# Designing an antibody Fv against a Leucobacter AsnC family transcriptional regulator

Target sequence: MSEVYVLDATDRRILEQLDVDARMPVAMLAHKLGLARGTVQARIDKMQAADVFRPHSARVKPAAFGRPVAAMVQVELDQHLISEAIQALASVPEVLECFAPAGDTDLLLRVVARDPDDLYRVSEEIRLCPGITRTSTSLFLRQVIPYRVTGMLRE

Starting Fv: VH: EVQLVESGGGLVQPDGSLRLSCAVSGYVNIDHYTWNWIRQTPGKGLEWVASVGPRDFTNYNPSVKGRITISRDGSKNTFYLQMNSLRAEDTAVYYCAKMNVIKFEIMLDVWGQGTLVTVSS VL: DIQLTQSPSSLSASVGDRVTITCRASKSLLYDGINLLNWYQQKPGRAPKLLIYAASNLYSGVPSRFSGSGSGTHFTLTISSLQPEDFATYYCQQLNLFTSTFGQGTKVEIK

Backbone model:
């Protein structure tokens, strides 16, 4: 049973055009796709209501905030202090994502920083959070494949 | 074991100001948790107002942004809600509440008993 | 912005009855397999108390007659055999680390 909205071919065609021009007017979308304007508008409204899209801020690159350096931080936790650790990590703006992976690592963090010295500061702020017993930081040297969903749009 | 007690409510005139306090007691480091204010208006349900977390990370309901400030004083085990430019719609019982995380799932596990703020005309 | 709509707004029931309250969300609350929805009980003149977290987990010390179910945009709170102390208003809540929304509440009256 799924309450999750699943994109159909028409939805994907609309999204492909918006990936080319995010500000494309509904009239132009309809023209390019051979659809009625009302159909295109209804599909966009439905996708928005179904929580298909991330917030606009999630599209901003960290480099635009002056933080082009990125790293992965592995974290070990004191299991009695998980609540404190999560709440402290949520307050660190350079922590973009926090995952609880399977395996031996308790948390994986995606972090950003201004430069290597700033990454050291961020890593120390993470290490000093309550409940964090050990951290291991892996600096990303290059983004080889950027985040994208475009391959799934063409289905 | 953890207890929250609100104070500072009362009668205030429109466009006035009021500071609510939430005293935290029990074995808990106030600087390590996220603390919330939730209000309940007469005839309406609960409305989240603001939160303050570790490192003074704050979030506000857009409905109160610019008029309300949440803050914390770890030396007094107390956090506050400063309310300015008060309006009739701010009349409510104000609760403070503690955020907890259990198995990476989030809830408000401890609440105070509430303090009434009445904005008279 | 997420809105939560509960139904019914109020109900009357007898001790021993099975009571079901629904909460509908304007957007899916399912994030990575976890539903960000909690249930609270509030008795007159008292603060809310946590009953259910993450849609279906019973909070410590809450009687087993309370249960939660549902996913995505549709959730239910069930009281399997209503007791006199269950006279209260019940609220659903969406909560993440940064913001929260509550339903408007459901008042349960015992005949």
């Amino acid at each position: 049973m799924s309450e999750v909205y699943v994109l159909d071919a028409t939805d994907r065609r609309i999204l492909e055009q918006l990936d080319v021009d995010a500000r494309m007017p509904v009239a132009m979308l309809a023209h390019k796709l051979g659809l009625a304007r009302g159909t295109v508008q209804a599909r966009i409204d439905k996708m928005q209501a179904a929580d298909v899209f991330r917030p606009h801020s999630a599209r901003v690159k960290p480099a635009a905030f002056g933080r082009p350096v990125a790293a992965m931080v592995q974290v070990e936790l004191d299991q009695h202090l998980i609540s404190e650790a999560i709440q402290a990590l949520a307050s660190v703006p350079e922590v973009l994502e926090c995952f609880a992976p399977a395996g031996d690592t308790d948390l994986l963090l995606r972090v950003v920083a201004r430069d290597p010295d700033d990454l050291y500061r961020v890593s120390e702020e993470i290490r000093l959070c309550p409940g964090i017993t050990r951290t291991s930081t892996s600096l990303f040297l290059r983004q080889v494949i950027p985040y994208r969903v475009t391959g799934m749009l063409r289905e | 074991e953890v207890q929250l007690v609100e104070s500072g409510g009362g009668l205030v005139q429109p466009d006035g100001s009021l500071r609510l306090s939430c005293a935290v007691s029990g074995y808990v480091n106030i600087d390590h948790y996220t603390w919330n204010w939730i209000r309940q208006t007469p005839g309406k349900g609960l409305e989240w107002v603001a939160s303050v977390g570790p490192r003074d990370f704050t979030n506000y309901n857009p409905s109160v942004k610019g008029r309300i400030t949440i803050s914390r004083d770890g030396s007094k085990n107390t956090f506050y809600l400063q309310m300015n430019s008060l309006r009739a719609e701010d009349t409510a019982v104000y609760y403070c509440a503690k955020m907890n995380v259990i198995k990476f799932e989030i809830m408000l596990d401890v609440w105070g008993q509430g303090t009434l703020v009445t904005v008279s005309s | 912005d997420i809105q939560l709509t509960q139904s019914p707004s109020s109900l009357s029931a007898s001790v021993g009855d099975r009571v079901t309250i629904t909460c509908r969300a304007s957007k899916s609350l399912l994030y990575d397999g976890i539903n960000l929805l909690n249930w609270y009980q509030q008795k007159p003149g008292r603060a809310p108390k946590l009953l259910i977290y993450a849609a279906s987990n019973l909070y410590s010390g809450v009687p087993s007659r309370f249960s939660g179910s549902g996913s995505g945009t549709h959730f239910t709170l069930t009281i399997s055999s209503l007791q006199p102390e269950d006279f209260a208003t019940y609220y659903c809540q969406q909560l993440n680390l940064f913001t929260s929304t509550f339903g408007q509440g459901t008042k349960v009256e015992i005949k």

The site centres on the target's helical stretch from Ile82 to Ser91, where polar Ser83, Glu84 and Gln87 face the heavy-chain loops. Target Ile82, Ile86, Ala100 and Leu107 form a hydrophobic patch, Glu125 offers a negative charge, and the light chain reaches the target's N-terminus.

Binder residues are marked HC (heavy chain) or LC (light chain), unmarked residues belong to the target, and numbering is sequential along each chain. All structures and binding outcomes here are computed, not measured. Each step modifies the best design so far, called the reference.

## 1. HC Arg55Tyr/HC Asn100His

Following HC Arg55Tyr/HC Asn100His, predicted binding is greatly reduced. In the reference, HC Arg55 in CDR-H2 lies against Ser91 and forms a salt bridge with Glu125, while HC Asn100 in CDR-H3 hydrogen-bonds to Ser83. The variant cannot be placed reliably on the target, so its contacts are unknown. Losing the charge pair is a plausible cause, but either change could be responsible. Both are dropped.

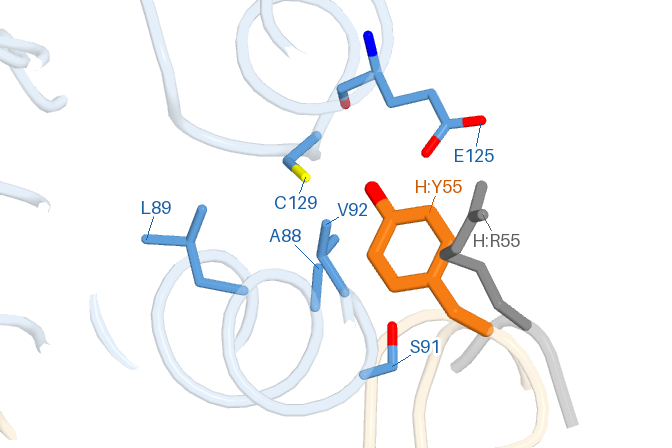
HC Arg55Tyr laid onto the earlier pose near Ser91, Val92 and Glu125, with the old side chain gray, the new one orange and target residues blue. Here and below, any dashes link polar atoms that lie close in one sampled model; a bond that most other predictions lack is treated as absent in the text.

## 2. LC Ser28Tyr

The bottom line on LC Ser28Tyr is improved predicted binding. Serine at this CDR-L1 position only grazes Asp51. Tyrosine rests against Val4, Tyr5 and Ala50, and its backbone hydrogen-bonds to that of Ala49. LC Leu30 and LC Ser71 also gain contact with Ser2. The larger side chain probably covers nonpolar surface that serine cannot reach. This design becomes the reference.

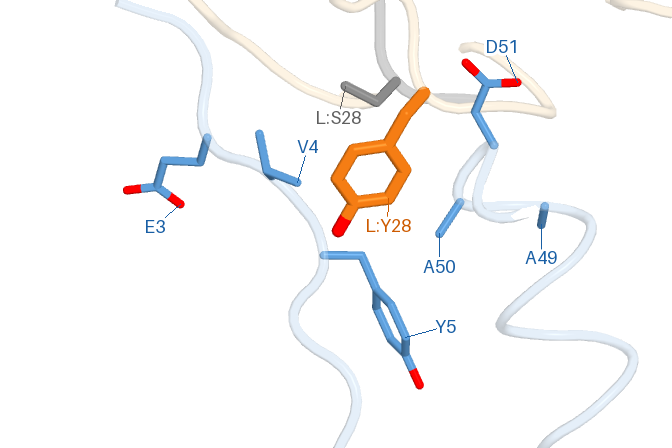
LC Ser28Tyr with Val4, Tyr5, Ala49, Ala50 and Asp51.

## 3. HC Tyr33Asn/LC Tyr31Ser

With HC Tyr33Asn/LC Tyr31Ser, binding is expected to be tighter than in the reference. HC Tyr33 in CDR-H1 hydrogen-bonds to Glu84 and touches both Glu84 and Gln87. Asparagine instead hydrogen-bonds to Gln87, while HC Tyr27 takes over the bond and packing at Glu84. HC Arg55 gains contact with Val92. In exchange, HC Met99 loses its backbone bond to Gln87, HC Val101 leaves Ile86, and HC Phe104 leaves Ile82.

Neither residue at LC 31 touches the target consistently. That suggests the gain comes from the rearrangement around HC 33, though the changes are not tested separately. Both carry forward into the new reference.

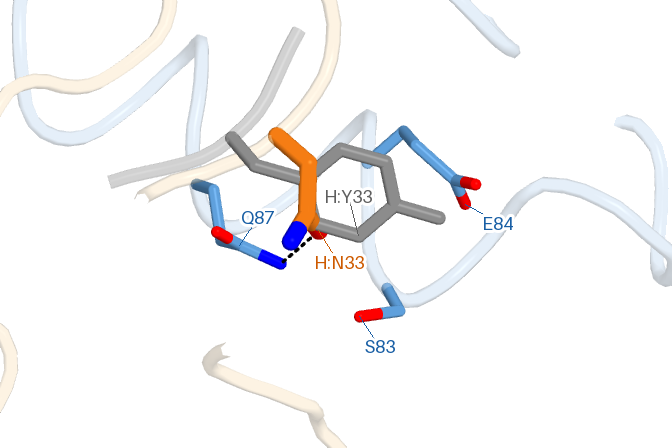
HC Tyr33Asn with Ser83, Glu84 and Gln87.

## 4. HC Phe57Leu

Consider HC Phe57Leu: modelled affinity is about level with the reference. The CDR-H2 phenylalanine covers Ala90 and Ser91. Leucine keeps only Ser91, while LC Phe98 picks up Ala90. An aromatic ring appears unnecessary here, but the change is not adopted.

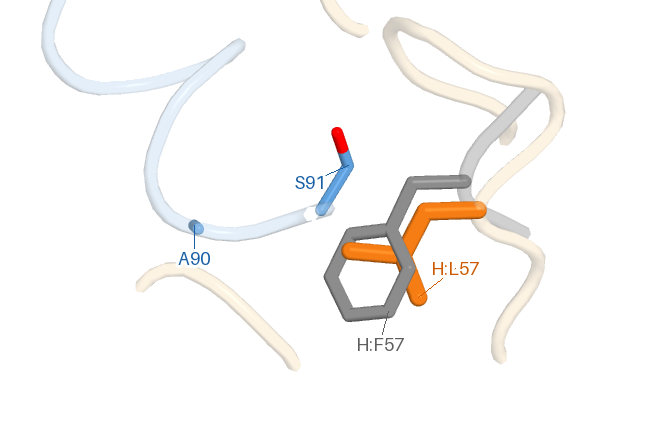
HC Phe57Leu with Ala90 and Ser91.

## 5. HC Phe57Ala/LC Leu30Ala

Following HC Phe57Ala/LC Leu30Ala, predicted binding is essentially unaltered. HC Ala57 gives up Ala90 and only brushes Ser91. At LC 30 in CDR-L1, a marginal contact with Ser2 becomes an equally marginal one with Asp51. Neither large side chain seems to contribute much, and the reference stands.

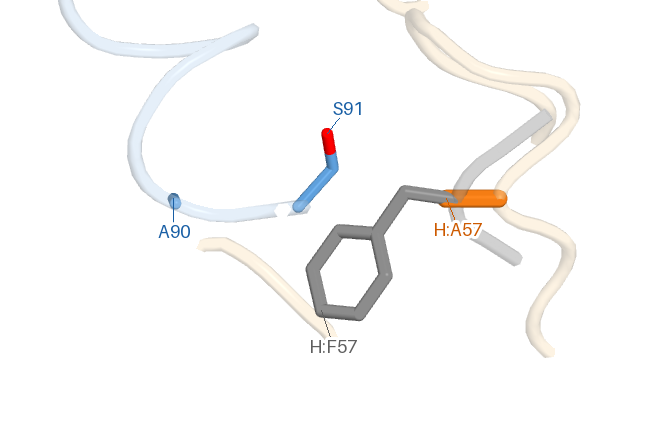
HC Phe57Ala with Ala90 and Ser91.

## 6. HC Pro54Val

For HC Pro54Val, the bottom line is poorer predicted binding. Valine sits against Gln87 and Ala88 just as proline does, but neighbouring HC Arg55 loses its hydrogen bond to Ser91 and its contact with Val92. Those losses alone may not explain the result. Proline restricts the backbone and may hold CDR-H2 in a favorable shape. It stays in the reference.

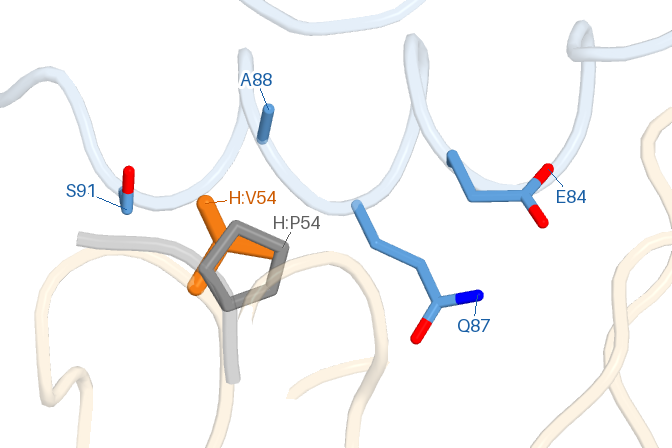
HC Pro54Val with Gln87, Ala88 and Ser91.

## 7. HC Met99Leu/HC Phe104Gly

With HC Met99Leu/HC Phe104Gly, both in CDR-H3, binding is expected to be looser than in the reference. Leucine preserves methionine's contact with Gln87. Glycine, lacking a side chain, gives up the phenylalanine's packing against Ile86, Ala100 and Leu107. Uncovering this hydrophobic patch is the likelier cause, although this pair alone cannot establish it. Neither change is kept.

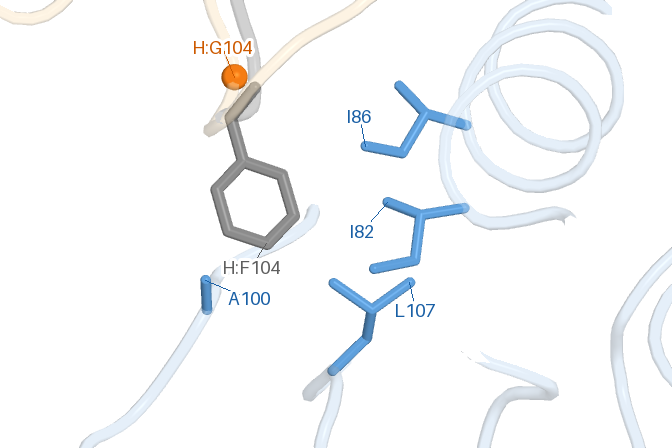
HC Phe104Gly with Ile82, Ile86, Ala100 and Leu107.

## 8. HC Met99Leu/HC Phe104Tyr

Consider HC Met99Leu/HC Phe104Tyr: computed affinity is neither clearly raised nor lowered. Leucine again touches Gln87. Tyrosine retains the phenylalanine's contacts and adds Ile82, while HC Tyr27 stops packing against Glu84. This variant differs from the previous one only at HC 104, so restoring a ring there accounts for the recovery. The reference is unchanged.

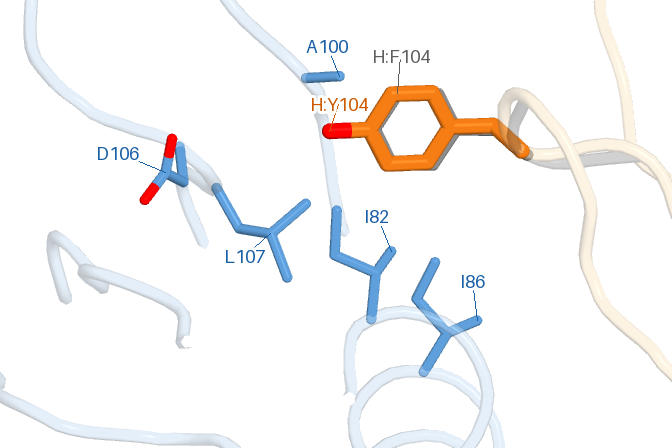
HC Phe104Tyr with Ile82, Ile86, Ala100, Asp106 and Leu107.

## 9. HC Met99Leu

Following HC Met99Leu alone, predicted binding is about the same. Both nonpolar side chains lie against Gln87 and appear interchangeable, which points to HC Phe104Gly as the source of the loss in step 7. The reference keeps methionine.

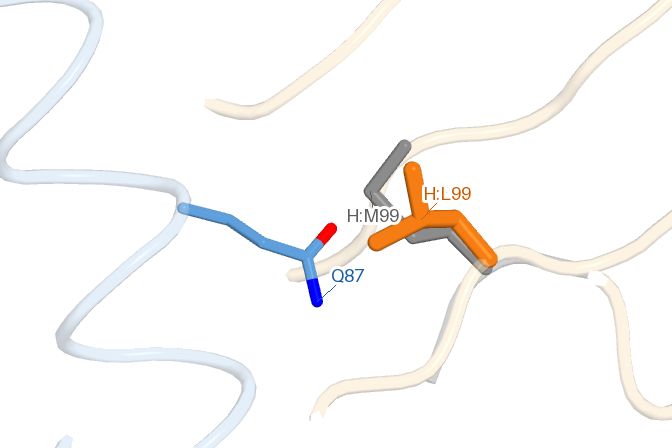
HC Met99Leu with Gln87.

## 10. HC Thr34Ile/LC Leu97Thr

The bottom line on HC Thr34Ile/LC Leu97Thr is much poorer predicted binding. HC Thr34 in CDR-H1 hydrogen-bonds to Gln87 through both backbone and side chain. Isoleucine keeps the backbone bond but replaces the hydroxyl's bond with simple packing. In CDR-L3, threonine still touches Ala90, though it offers less nonpolar surface than leucine.

HC Arg55 also loses its bond to Ser91. New contacts (HC Met99's backbone with Gln87, HC Val101 with Ile86, LC Tyr28 with Asp51) do not compensate. Either change could drive the loss, and both are discarded.

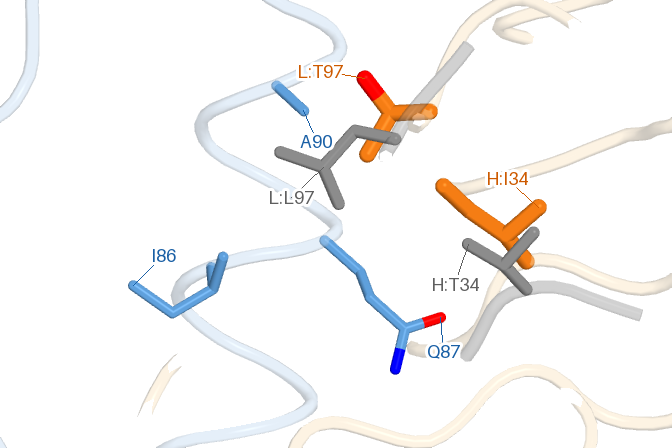
HC Thr34Ile/LC Leu97Thr with Ile86, Gln87 and Ala90.

## 11. HC Tyr27Arg/LC Tyr28Ile

With HC Tyr27Arg/LC Tyr28Ile, modelled binding is hard to distinguish from the reference. Despite its complementary charge, the CDR-H1 arginine does not keep tyrosine's hold on Glu84, which bonds to HC Asn33 instead. LC Ile28 trades tyrosine's packing against Ala50 for glancing contacts with Glu3, Val4, Tyr5, Ala50 and Asp51.

HC Val101 regains Ile86 and HC Phe104 regains Ile82, while HC Arg55 loses its Ser91 bond and Val92 contact. These shifts may cancel out. The reference stands.

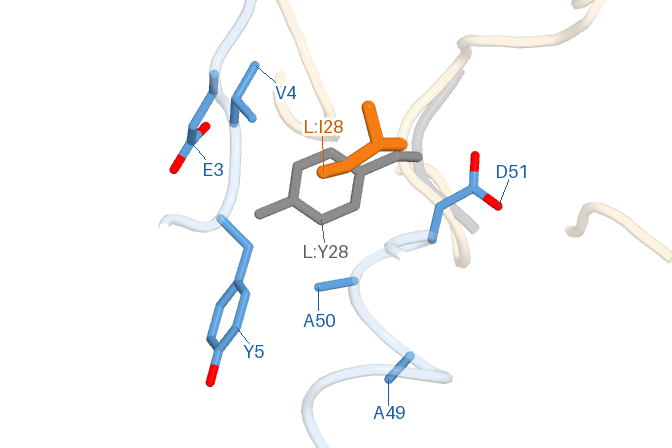
LC Tyr28Ile with Glu3, Val4, Tyr5, Ala50 and Asp51.

## 12. HC Pro54Arg

Consider HC Pro54Arg: predicted affinity is lower than for the reference. Arginine keeps Ala88, reaches Pro130 and hydrogen-bonds to the Leu128 backbone, but leaves Gln87. HC Val101 gains Ile86, whereas HC Arg55 loses both Ser91 and Val92. As with valine, removing proline may unsettle the loop, here at a cost that new contacts do not repay. The change is dropped.

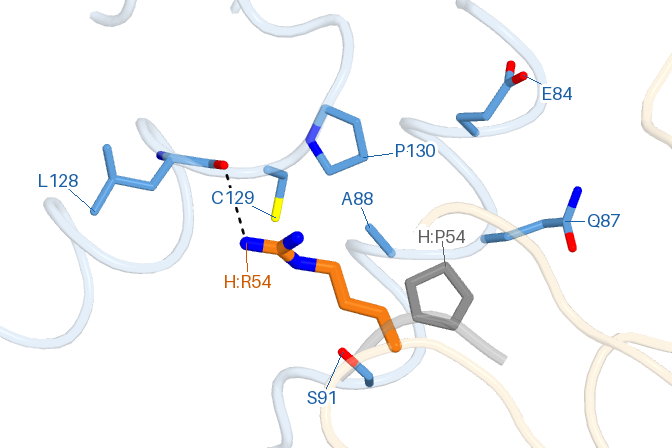
HC Pro54Arg with Gln87, Ala88, Ser91, Leu128 and Pro130.

## 13. HC Tyr27His

Following HC Tyr27His, computed binding is essentially unaltered. Histidine makes no lasting target contact, so tyrosine's bond and packing at Glu84 disappear. HC Arg55 loses Val92, while HC Val101 and HC Phe104 gain Ile86 and Ile82, respectively. Together with step 11, this suggests that HC Tyr27 is dispensable, though the reference retains it.

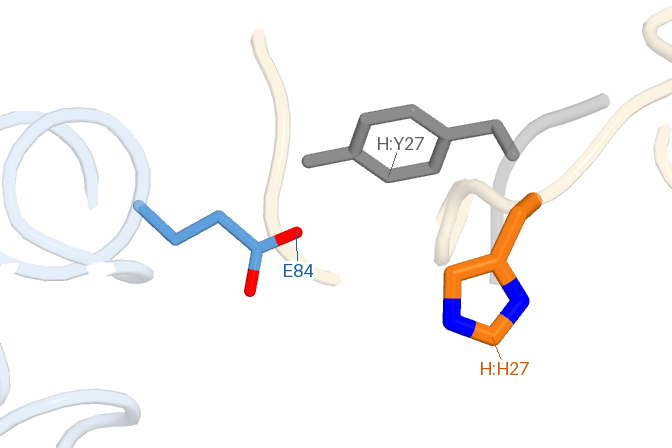
HC Tyr27His with Glu84.

## 14. HC Thr34Val/LC Leu97Gly

For HC Thr34Val/LC Leu97Gly, the bottom line is far poorer predicted binding. Valine resembles threonine in shape and keeps the backbone bond to Gln87, but its side chain can only pack there. Glycine abandons Ala90. HC Tyr27 also loses its packing against Glu84, and LC Tyr28 gains Glu3. As in step 10, the hydroxyl and the leucine are removed together, so their contributions cannot be separated. Neither change is kept.

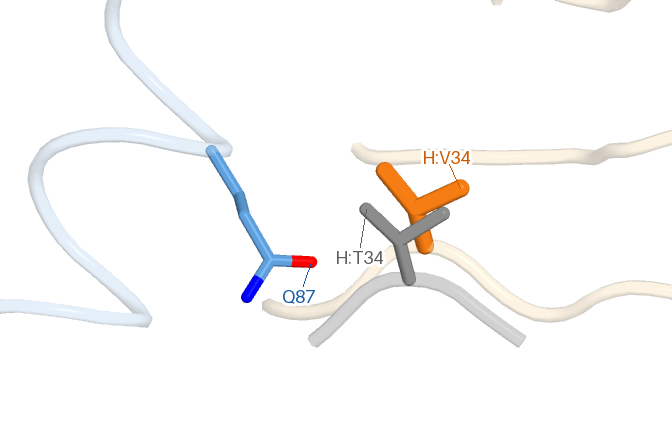
HC Thr34Val with Gln87.

## Final design

The best design comes from step 3 and carries HC Tyr33Asn/LC Ser28Tyr/LC Tyr31Ser. It is predicted to bind better than the starting Fv, with moderate confidence in the modelled interface.

Final Fv: VH: EVQLVESGGGLVQPDGSLRLSCAVSGYVNIDHNTWNWIRQTPGKGLEWVASVGPRDFTNYNPSVKGRITISRDGSKNTFYLQMNSLRAEDTAVYYCAKMNVIKFEIMLDVWGQGTLVTVSS VL: DIQLTQSPSSLSASVGDRVTITCRASKYLLSDGINLLNWYQQKPGRAPKLLIYAASNLYSGVPSRFSGSGSGTHFTLTISSLQPEDFATYYCQQLNLFTSTFGQGTKVEIK

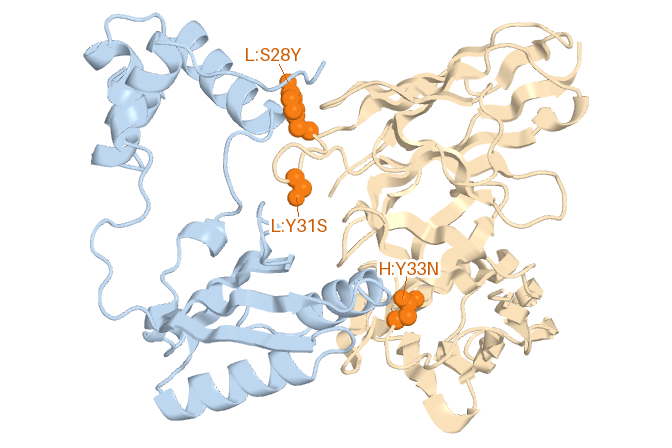
The whole final complex, with the target pale blue, the binder pale orange and side chains that differ from the start as orange spheres.

## What this target wants from a binder

The predictions favor an aromatic ring, phenylalanine or tyrosine, at HC 104 over Ile86, Ala100 and Leu107, and proline at HC 54 beside Gln87 and Ala88. At LC 28, near Ala50, they prefer tyrosine to serine, although isoleucine is tolerated in a paired change.

Evidence from paired changes alone supports small hydrogen-bonding side chains facing Gln87 (HC Asn33 and HC Thr34) and Ser83 (HC Asn100), a positive HC Arg55 opposite Glu125, and a hydrophobic LC Leu97 against Ala90. HC 27, HC 57, HC 99 and LC 30 accept the substitutions tried.

The predictions argue against stripping the ring from HC 104 or replacing HC Pro54. They argue most strongly against losing HC Arg55 together with HC Asn100, or the HC Thr34 hydroxyl together with LC Leu97.